# Antibody Fv variants against a clostridial DUF4258 domain-containing protein

The target was a DUF4258 domain-containing protein from Clostridia, possibly a single domain of it: MNQHGEYISLKVRFTFHAKKQMIERGIPEELVREAITNPGQVISQKTDISIFQILYRKDEKDYLLCVVARLQGELWLILTVYKTSKIKKYWGDHF

The starting Fv, numbered sequentially along its heavy (H:) and light (L:) chains, with target residues left unprefixed: VH: EVQLVESGGGLVQPGGSLRLSCAASEFTVSKYAMSWVRQAPGKGLEWVSVIYVTGITFYADSVKGRFTISRDNSKNTLYLQMNSLRAEDTGVYYCARLDRRIFLYWGQGTLVTVSS VL: DIQMTQSPSSLSASVGDRVTITCQASQDIMKYVNWYQQKPGKAPKLLIFDASKLQTGVPSRFSASGSGTDFTFTISSLQPEDIATYYCHQSLRARTTFGQGTRLEIK

A model of the two together, with the target as the first chain:
């Protein structure tokens, strides 16, 4: 974390795997970037791996997008993305 | 019982700096998302900043680039470094613990006055 | 950012009255609105979360409802100790926002 208090990495890159999952699951890049810049919640998976979570609505149904990202210097590398309608199970209980 | 105690407020001139502290007891600061929320005299609540368990931070646009939220796990203390202070930064600063994105526990607040 | 607009800005009511405060979000926030009470000289206190859920220890005269953009907060029978300012708060995003507050006084 830098002393200036800015989110260190405004740079986001996608692995080939993450891009492929986004296409297969109909997850727009803009939504993934929003999850990084203005999440609903951020949880730790490993020291350098965070899960950024954002709620959104599509076709009158609510979903949770989870963006798994690794911090590499000032870059967030997006490792994988997934969505679920099981919001209670995965959101609000992870601190 | 969970307690949060802010300190470090005071009178400061515009352009000055001040560091606020929030000492936590009965829980470990690094295990929760923590925030600063401020309130100008006679005005409403304004969120200032959050630090997540991961160390990732976010700031209100009004303070971005001037304020830095941080924590010291060895002292179980949350900090807010405030630089380039302006008159509109005057107010009571609360630290708060987030429980499921809500501000469940609050400190008593510390007053910051930015005036010539 | 999501703006939260409260109405009214202030109101005066008698003990026993039903009091209603509204909050409108600038975009759909589903049910992710919370209500806080702030008594003079004190830190805010959570009363209601996720649009309608009553926090532990909060009297049952407090209730709230809504979904999407329009939310209401109600005190069913006003008590003298309810003198306070009430705030709605969206918790959908990290860049969280409060309504401007509603100052409640007893006649």
């Amino acid at each position: 974390m830098n002393q200036h208090g800015e989110y260190i990495s405004l740079k986001v890159r996608f692995t080939f795997h993450a891009k492929k999952q986004m296409i297969e699951r109909g997850i727009p890049e803009e939504l993934v970037r929003e999850a990084i810049t203005n999440p609903g919640q951020v949880i730790s998976q490993k020291t350098d791996i965070s899960i950024f979570q954002i709620l959104y609505r599509k076709d009158e149904k609510d979903y949770l997008l989870c963006v798994v990202a690794r911090l590499q210097g000032e870059l967030w590398l997006i490792l994988t993305v997934y969505k679920t309608s099981k919001i209670k199970k995965y959101w609000g209980d992870h601190f | 019982e969970v307690q949060l105690v802010e300190s470090g407020g005071g009178l400061v001139q515009p352009g000055g700096s001040l560091r606020l502290s929030c000492a936590a007891s009965e829980f470990t600061v690094s295990k929760y998302a923590m925030s600063w929320v401020r309130q100008a005299p006679g005005k409403g609540l304004e969120w200032v900043s959050v630090i997540y368990v991961t160390g990732i931070t976010f700031y209100a646009d009004s303070v971005k680039g001037r304020f830095t939220i941080s924590r010291d796990n060895s002292k179980n203390t949350l900090y807010l470094q405030m630089n380039s202070l302006r008159a509109e930064d005057t107010g009571v600063y609360y630290c708060a613990r987030l429980d499921r994105r809500i501000f469940l526990y609050w400190g008593q607040g510390t007053l910051v006055t930015v005036s010539s | 950012d999501i703006q939260m607009t409260q109405s009214p800005s202030s109101l005066s009511a008698s003990v026993g009255d039903r009091v209603t405060i509204t909050c409108q979000a600038s975009q759909d926030i589903m049910k992710y609105v919370n209500w806080y009470q702030q008594k003079p000289g004190k830190a805010p206190k959570l009363l209601i979360f996720d649009a309608s859920k009553l926090q532990t220890g909060v009297p049952s005269r407090f209730s709230a409802s809504g979904s999407g953009t329009d939310f209401t907060f109600t005190i069913s029978s006003l008590q003298p100790e309810d003198i306070a300012t009430y705030y709605c708060h969206q918790s959908l995003r990290a860049r969280t926002t409060f309504g401007q507050g509603t100052r409640l006084e007893i006649k």

All structures and binding effects described here were predicted computationally, not observed in experiments.

## Heavy-chain loops at V42 and the target's C-terminus

In trial 1, H:Y52→F was predicted to bind far worse than the starting design. The CDR-H2 tyrosine had rested against V42, whereas the variant could not be placed reliably on the target. Only a hydroxyl was removed, and no hydrogen bond to the target accounted for its importance.

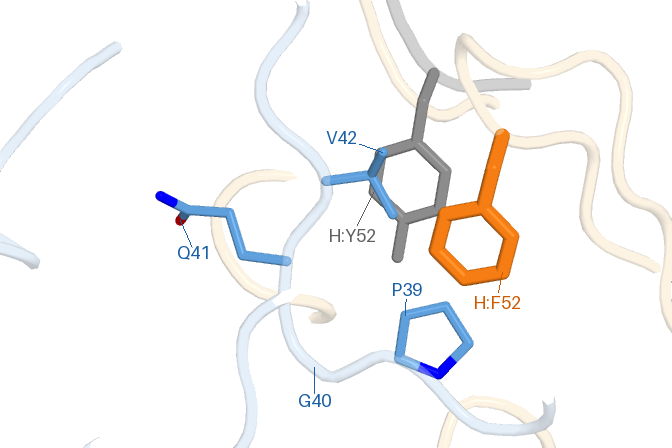
H:Y52→F near P39, G40, Q41 and V42, with the old side chain in gray, the new one in orange and target residues in blue. Here and below, any dashes link polar atoms that lie close in one sampled model; the discussion ignores those that don't recur across predictions.

Trial 2, H:D99→Y in CDR-H3, was predicted to bind worse than the start. The aspartate had no lasting target contact, while the tyrosine reached F95. However, the Fv moved, and CDR-L3 lost contacts with N38 and P39, which may have outweighed the new aromatic pairing.

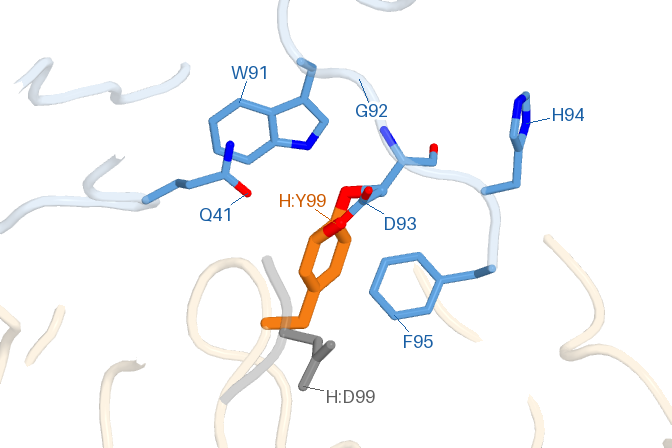
H:D99→Y near W91, H94 and F95, with the old binder superimposed on the new pose.

## Light-chain loops along L55 and R57

With L:L92→M in trial 3, the Fv was predicted to bind better, and it became the best design so far. Both CDR-L3 side chains lay against L55. Elsewhere, H:D99 and H:I102 reached F95 and H:R101 hydrogen-bonded to Q41, although L:R95 lost its backbone bond to N38. Flexible methionine may have preserved the hydrophobic contact while letting CDR-H3 settle closer.

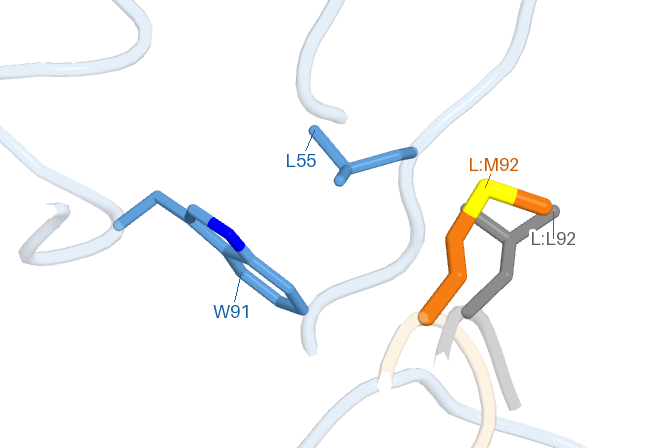
L:L92→M beside L55 and W91.

Trial 4 introduced L:D28→N, which was predicted to bind far worse than the best design so far. The CDR-L1 aspartate had formed a salt bridge with R57; the asparagine only grazed S44 in a repositioned complex, and CDR-H3 lost contacts with Q41 and F95. Because the two side chains are similar in size, the negative charge was probably what mattered.

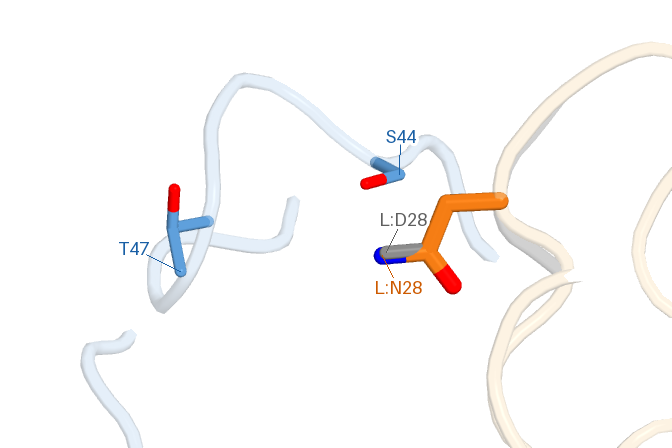
L:D28→N near S44 and T47, with the old binder superimposed on the new pose.

## CDR-H2 and the surrounding loops

H:I56→V, in trial 5, was predicted to bind better and joined L:M92 in the best design so far. Valine retained the isoleucine's contacts with F52 and W76 and added V42. Nearby H:T54 gained a hydrogen bond to S50, while L:Y32 lost one to D93. The shorter side chain may have seated CDR-H2 more snugly on this hydrophobic patch.

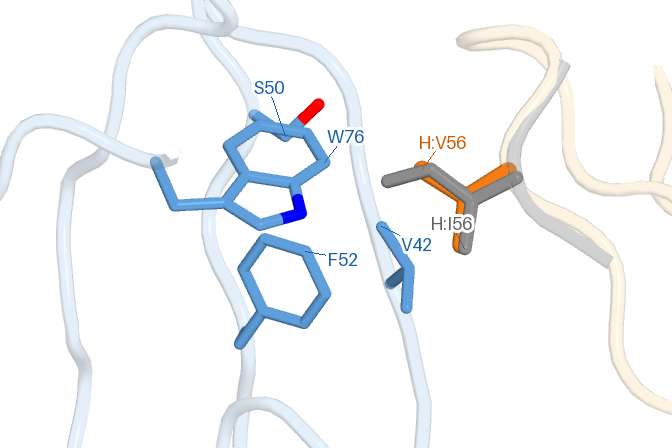
H:I56→V among V42, S50, F52 and W76.

Trial 6 combined H:D99→F + L:R95→T and was predicted to bind far worse. Phenylalanine touched F95, as the aspartate by then did, and threonine hydrogen-bonded to N38, which the arginine had only brushed. These contacts did not explain the decline, and neither mutation could be singled out.

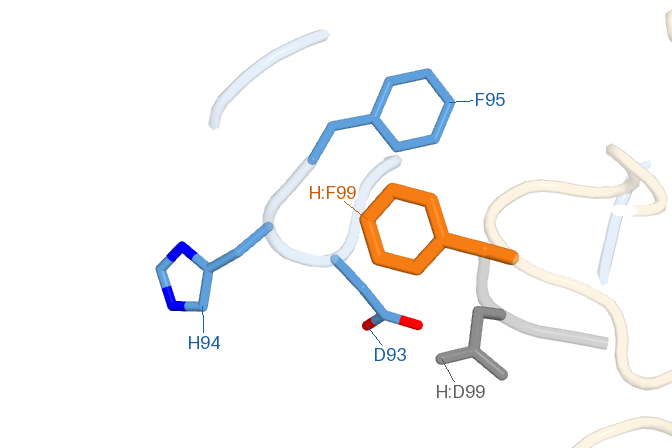
H:D99→F beside D93, H94 and F95.

The H:Y52→I variant of trial 7 was also predicted to bind far worse. Isoleucine kept V42 but exchanged Q41 for F95 as the Fv moved. H:T54 left S50 and H:V56 left F52, suggesting that a branched aliphatic group could not position the loop as tyrosine had.

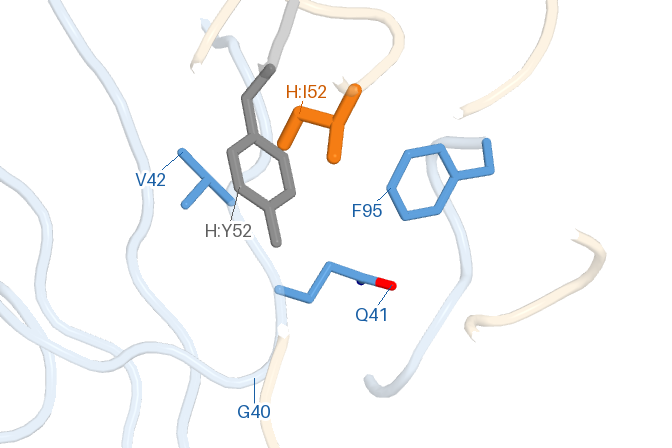
H:Y52→I near Q41, V42 and F95.

In trial 8, H:F58→Y gave a design predicted to bind worse. The ring stayed on P39 and added contact with T37 and a hydrogen bond to the I36 backbone, but the bond from H:T54 to S50 disappeared. Accommodating the hydroxyl may have cost more than its new bond returned.

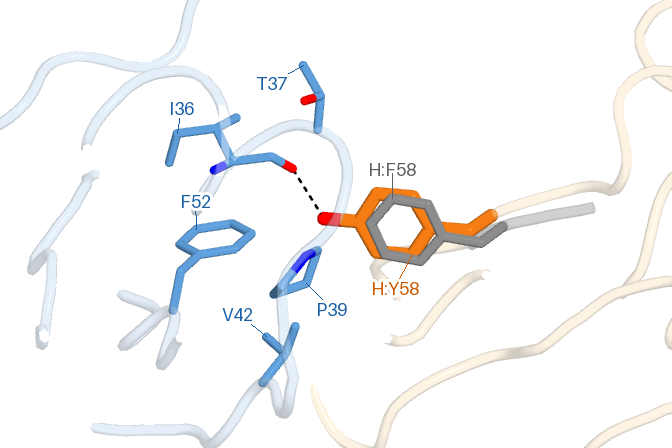
H:F58→Y beside I36, T37 and P39.

Trial 9, H:Y52→T + L:S91→E, was predicted to bind worse. Threonine touched F95 instead of Q41 and V42, and the CDR-L3 glutamate found no stable partner where serine had grazed W91. The binding orientation changed, separating H:T54 from S50 and H:V56 from W76. Either mutation could have been responsible.

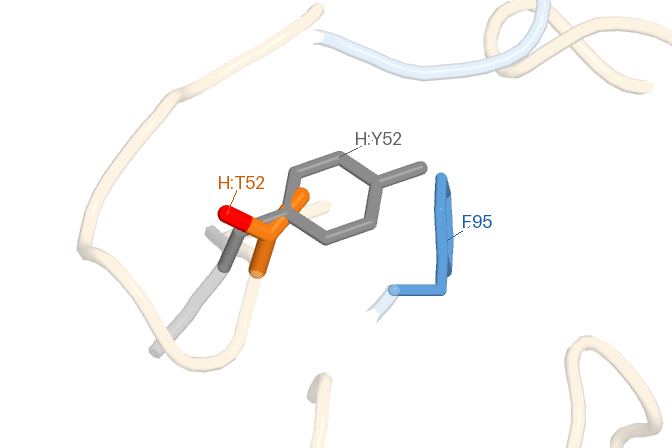
H:Y52→T near F95, with the old binder superimposed on the new pose.

The pair H:F58→W + L:Y32→F in trial 10 was predicted to bind far worse. Tryptophan covered T37 as well as P39, while the CDR-L1 phenylalanine kept L55 but lost the tyrosine's contact with W91. The Fv moved, and CDR-H2 released Q41 and S50. Added bulk, the missing hydroxyl or both may have disturbed the fit.

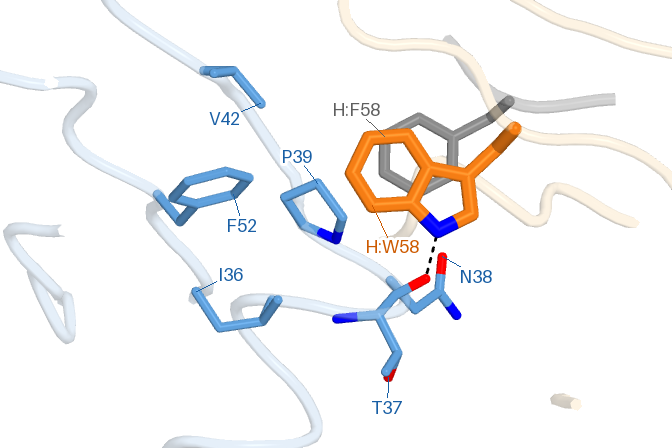
H:F58→W beside T37, N38 and P39.

## CDR-L3, CDR-H3 and their surroundings

For L:S91→D + L:A94→P in trial 11, the Fv was predicted to bind far worse, and no dependable complex emerged. The serine had lain at the edge of W91, and the alanine had formed a main-chain hydrogen bond with P39. Proline lacks an amide hydrogen and restricts the backbone, so it could have broken this pairing, although the added charge could also have contributed.

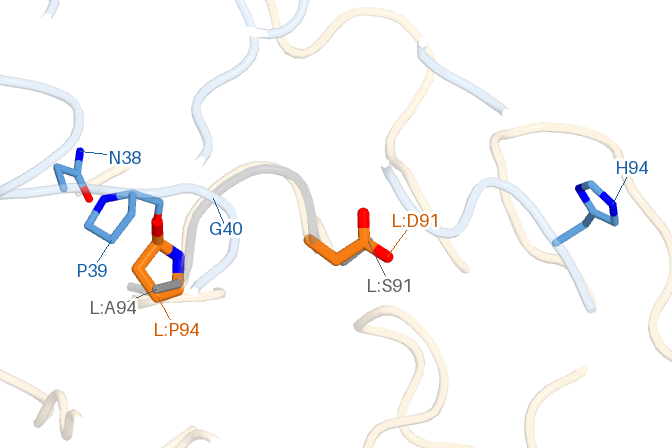
L:S91→D + L:A94→P near N38, P39, G40 and the target's H94.

H:L104→Y, the mutation in trial 12, was predicted to bind worse. The CDR-H3 leucine had touched F95, but the tyrosine kept no consistent target contact. Despite gains elsewhere, H:T54 again lost its bond to S50. The larger ring perhaps fitted poorly at the base of the loop.

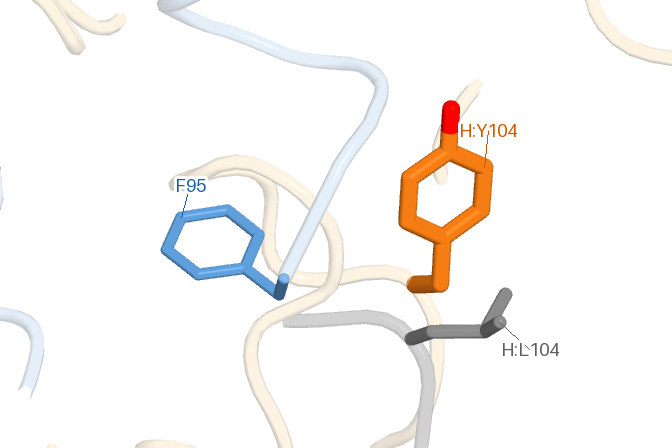
H:L104→Y near F95.

Trial 13 brought H:R100→W + L:A94→G, which was predicted to bind better; both were carried into the best design so far. The arginine had contacted the target's H94, including through a backbone hydrogen bond. Tryptophan instead lay across W91, G92 and D93 and bonded to the D93 backbone, while H:D99 gained contact with H94. In CDR-L3, glycine extended the main-chain pairing from P39 to G40. A broad ring and a more flexible backbone were both plausible benefits, but their contributions were not separated.

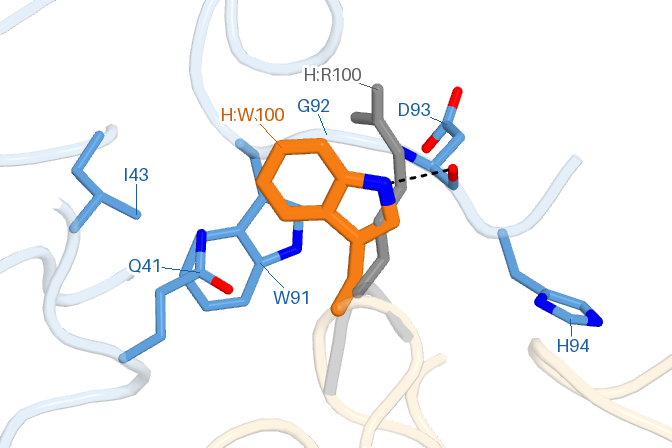
H:R100→W beside W91, G92, D93 and the target's H94.

In trial 14, H:Y52→F + L:R95→Y was predicted to bind far worse than this updated design. Phenylalanine kept Q41 and V42 and added G40, while the CDR-L3 tyrosine stayed against N38 and gained a backbone hydrogen bond to it. However, H:T54 left S50, and H:R101 lost its bond to the G92 backbone.

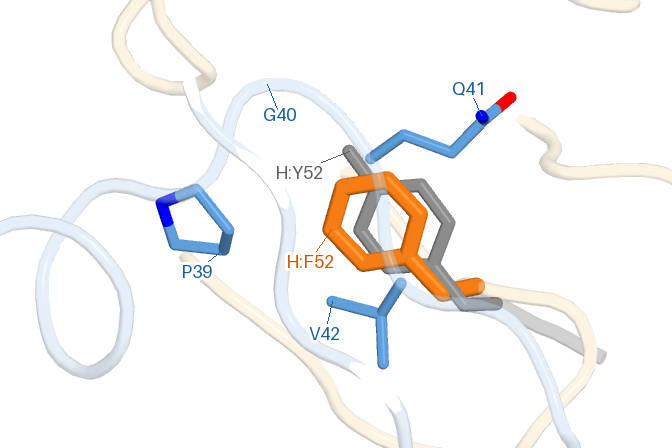
H:Y52→F beside G40, Q41 and V42.

L:R95→Y alone, in trial 15, was predicted to bind worse. The backbone bond to N38 formed again, but H:V56 lost V42, H:D99 lost the target's H94 and H:R101 lost its bond to G92. The decline was smaller than in trial 14, implying that H:Y52→F had added a penalty there, consistent with trial 1.

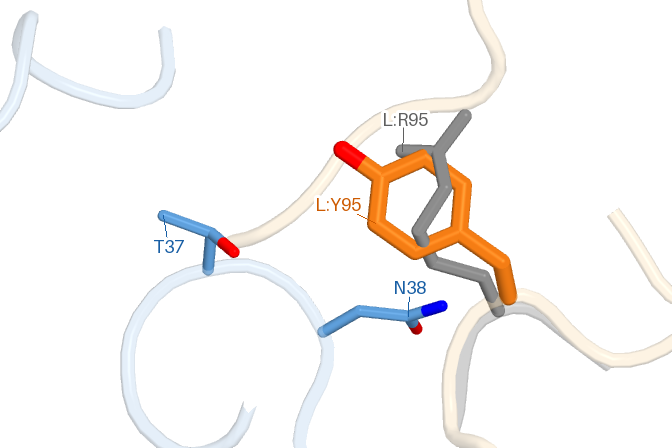
L:R95→Y beside T37 and N38.

Trial 16 paired L:T56→Y + L:R95→Y and was likewise predicted to bind worse than the best design so far. Neither residue at L:56, in CDR-L2, engaged the target consistently. L:Y95 again bonded to N38 through its backbone, while heavy-chain contacts with V42 and H94 were lost, as was the contact between framework L:F49 and F95. The extra tyrosine offered no evident rescue.

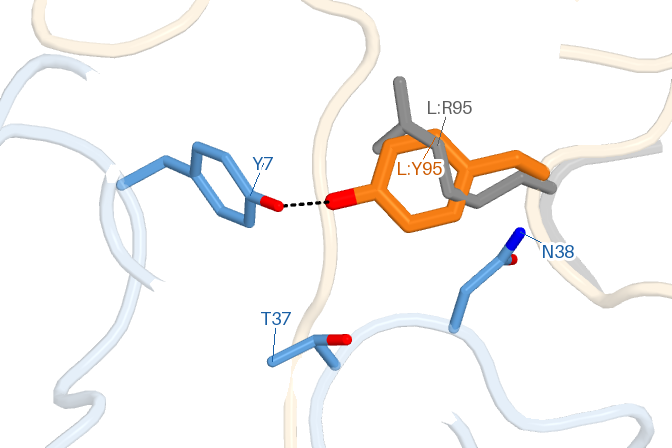
L:R95→Y near Y7, T37 and N38.

With L:S91→G in trial 17, the design was predicted to bind far worse. Both residues made only marginal contact with W91, yet H:R101 lost Q41 and H:T54 lost its bond to S50. Serine may therefore have supported the arrangement of the loops indirectly.

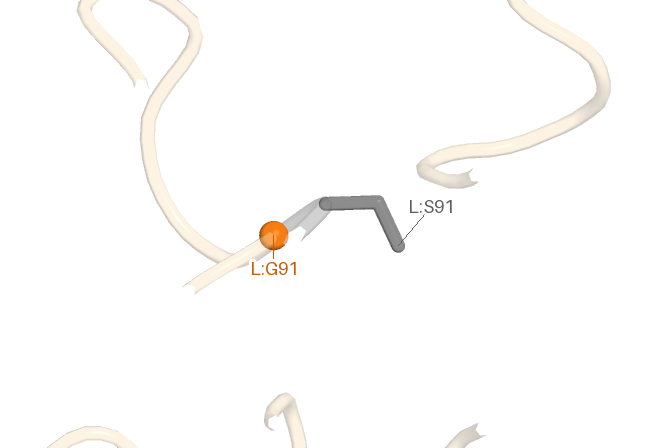
L:S91→G, with no target residue close enough to be drawn.

## The assembled interface

The best design overall came from trial 13. It carried H:I56→V + H:R100→W + L:L92→M + L:A94→G and was predicted to bind far better than the start, with a confidently modelled interface.

Its sequence was: VH: EVQLVESGGGLVQPGGSLRLSCAASEFTVSKYAMSWVRQAPGKGLEWVSVIYVTGVTFYADSVKGRFTISRDNSKNTLYLQMNSLRAEDTGVYYCARLDWRIFLYWGQGTLVTVSS VL: DIQMTQSPSSLSASVGDRVTITCQASQDIMKYVNWYQQKPGKAPKLLIFDASKLQTGVPSRFSASGSGTDFTFTISSLQPEDIATYYCHQSMRGRTTFGQGTRLEIK

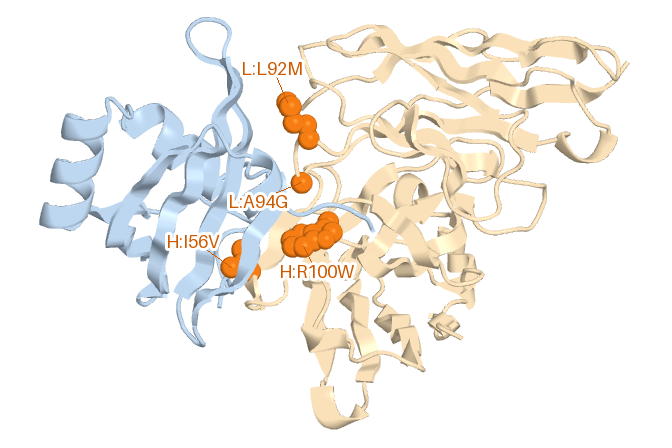
The final complex, with the target in pale blue, the binder in pale orange and side chains that differ from the start as orange spheres.

## What the target asks of a binder

On the strands bearing V42, F52 and W76, the predictions favored tyrosine at H:52, a compact hydrophobic valine at H:56 and phenylalanine at H:58 against nearby P39. The bond between H:T54 and S50 vanished in many poorer variants and may have signalled a well-seated CDR-H2.

Along L55 and R57, they favored flexible, nonpolar methionine at L:92 and a negative charge at L:28. L:M30 and L:Y32 also covered L55, and L:R93 formed a salt bridge with E34, although none of these three was changed on its own.

Tryptophan at H:100, against W91–D93, and glycine at L:94, paired with the P39–G40 backbone, were favored as a combination. H:R101, which was never varied, linked Q41 to the target's C-terminal segment.

The predictions argued against replacing H:Y52 or L:S91, neutralizing L:D28, enlarging H:F58, or placing aromatic rings at H:99, H:104 or L:95, though some of this evidence came from paired mutations. A new local contact often accompanied weaker predicted binding when contacts elsewhere were lost.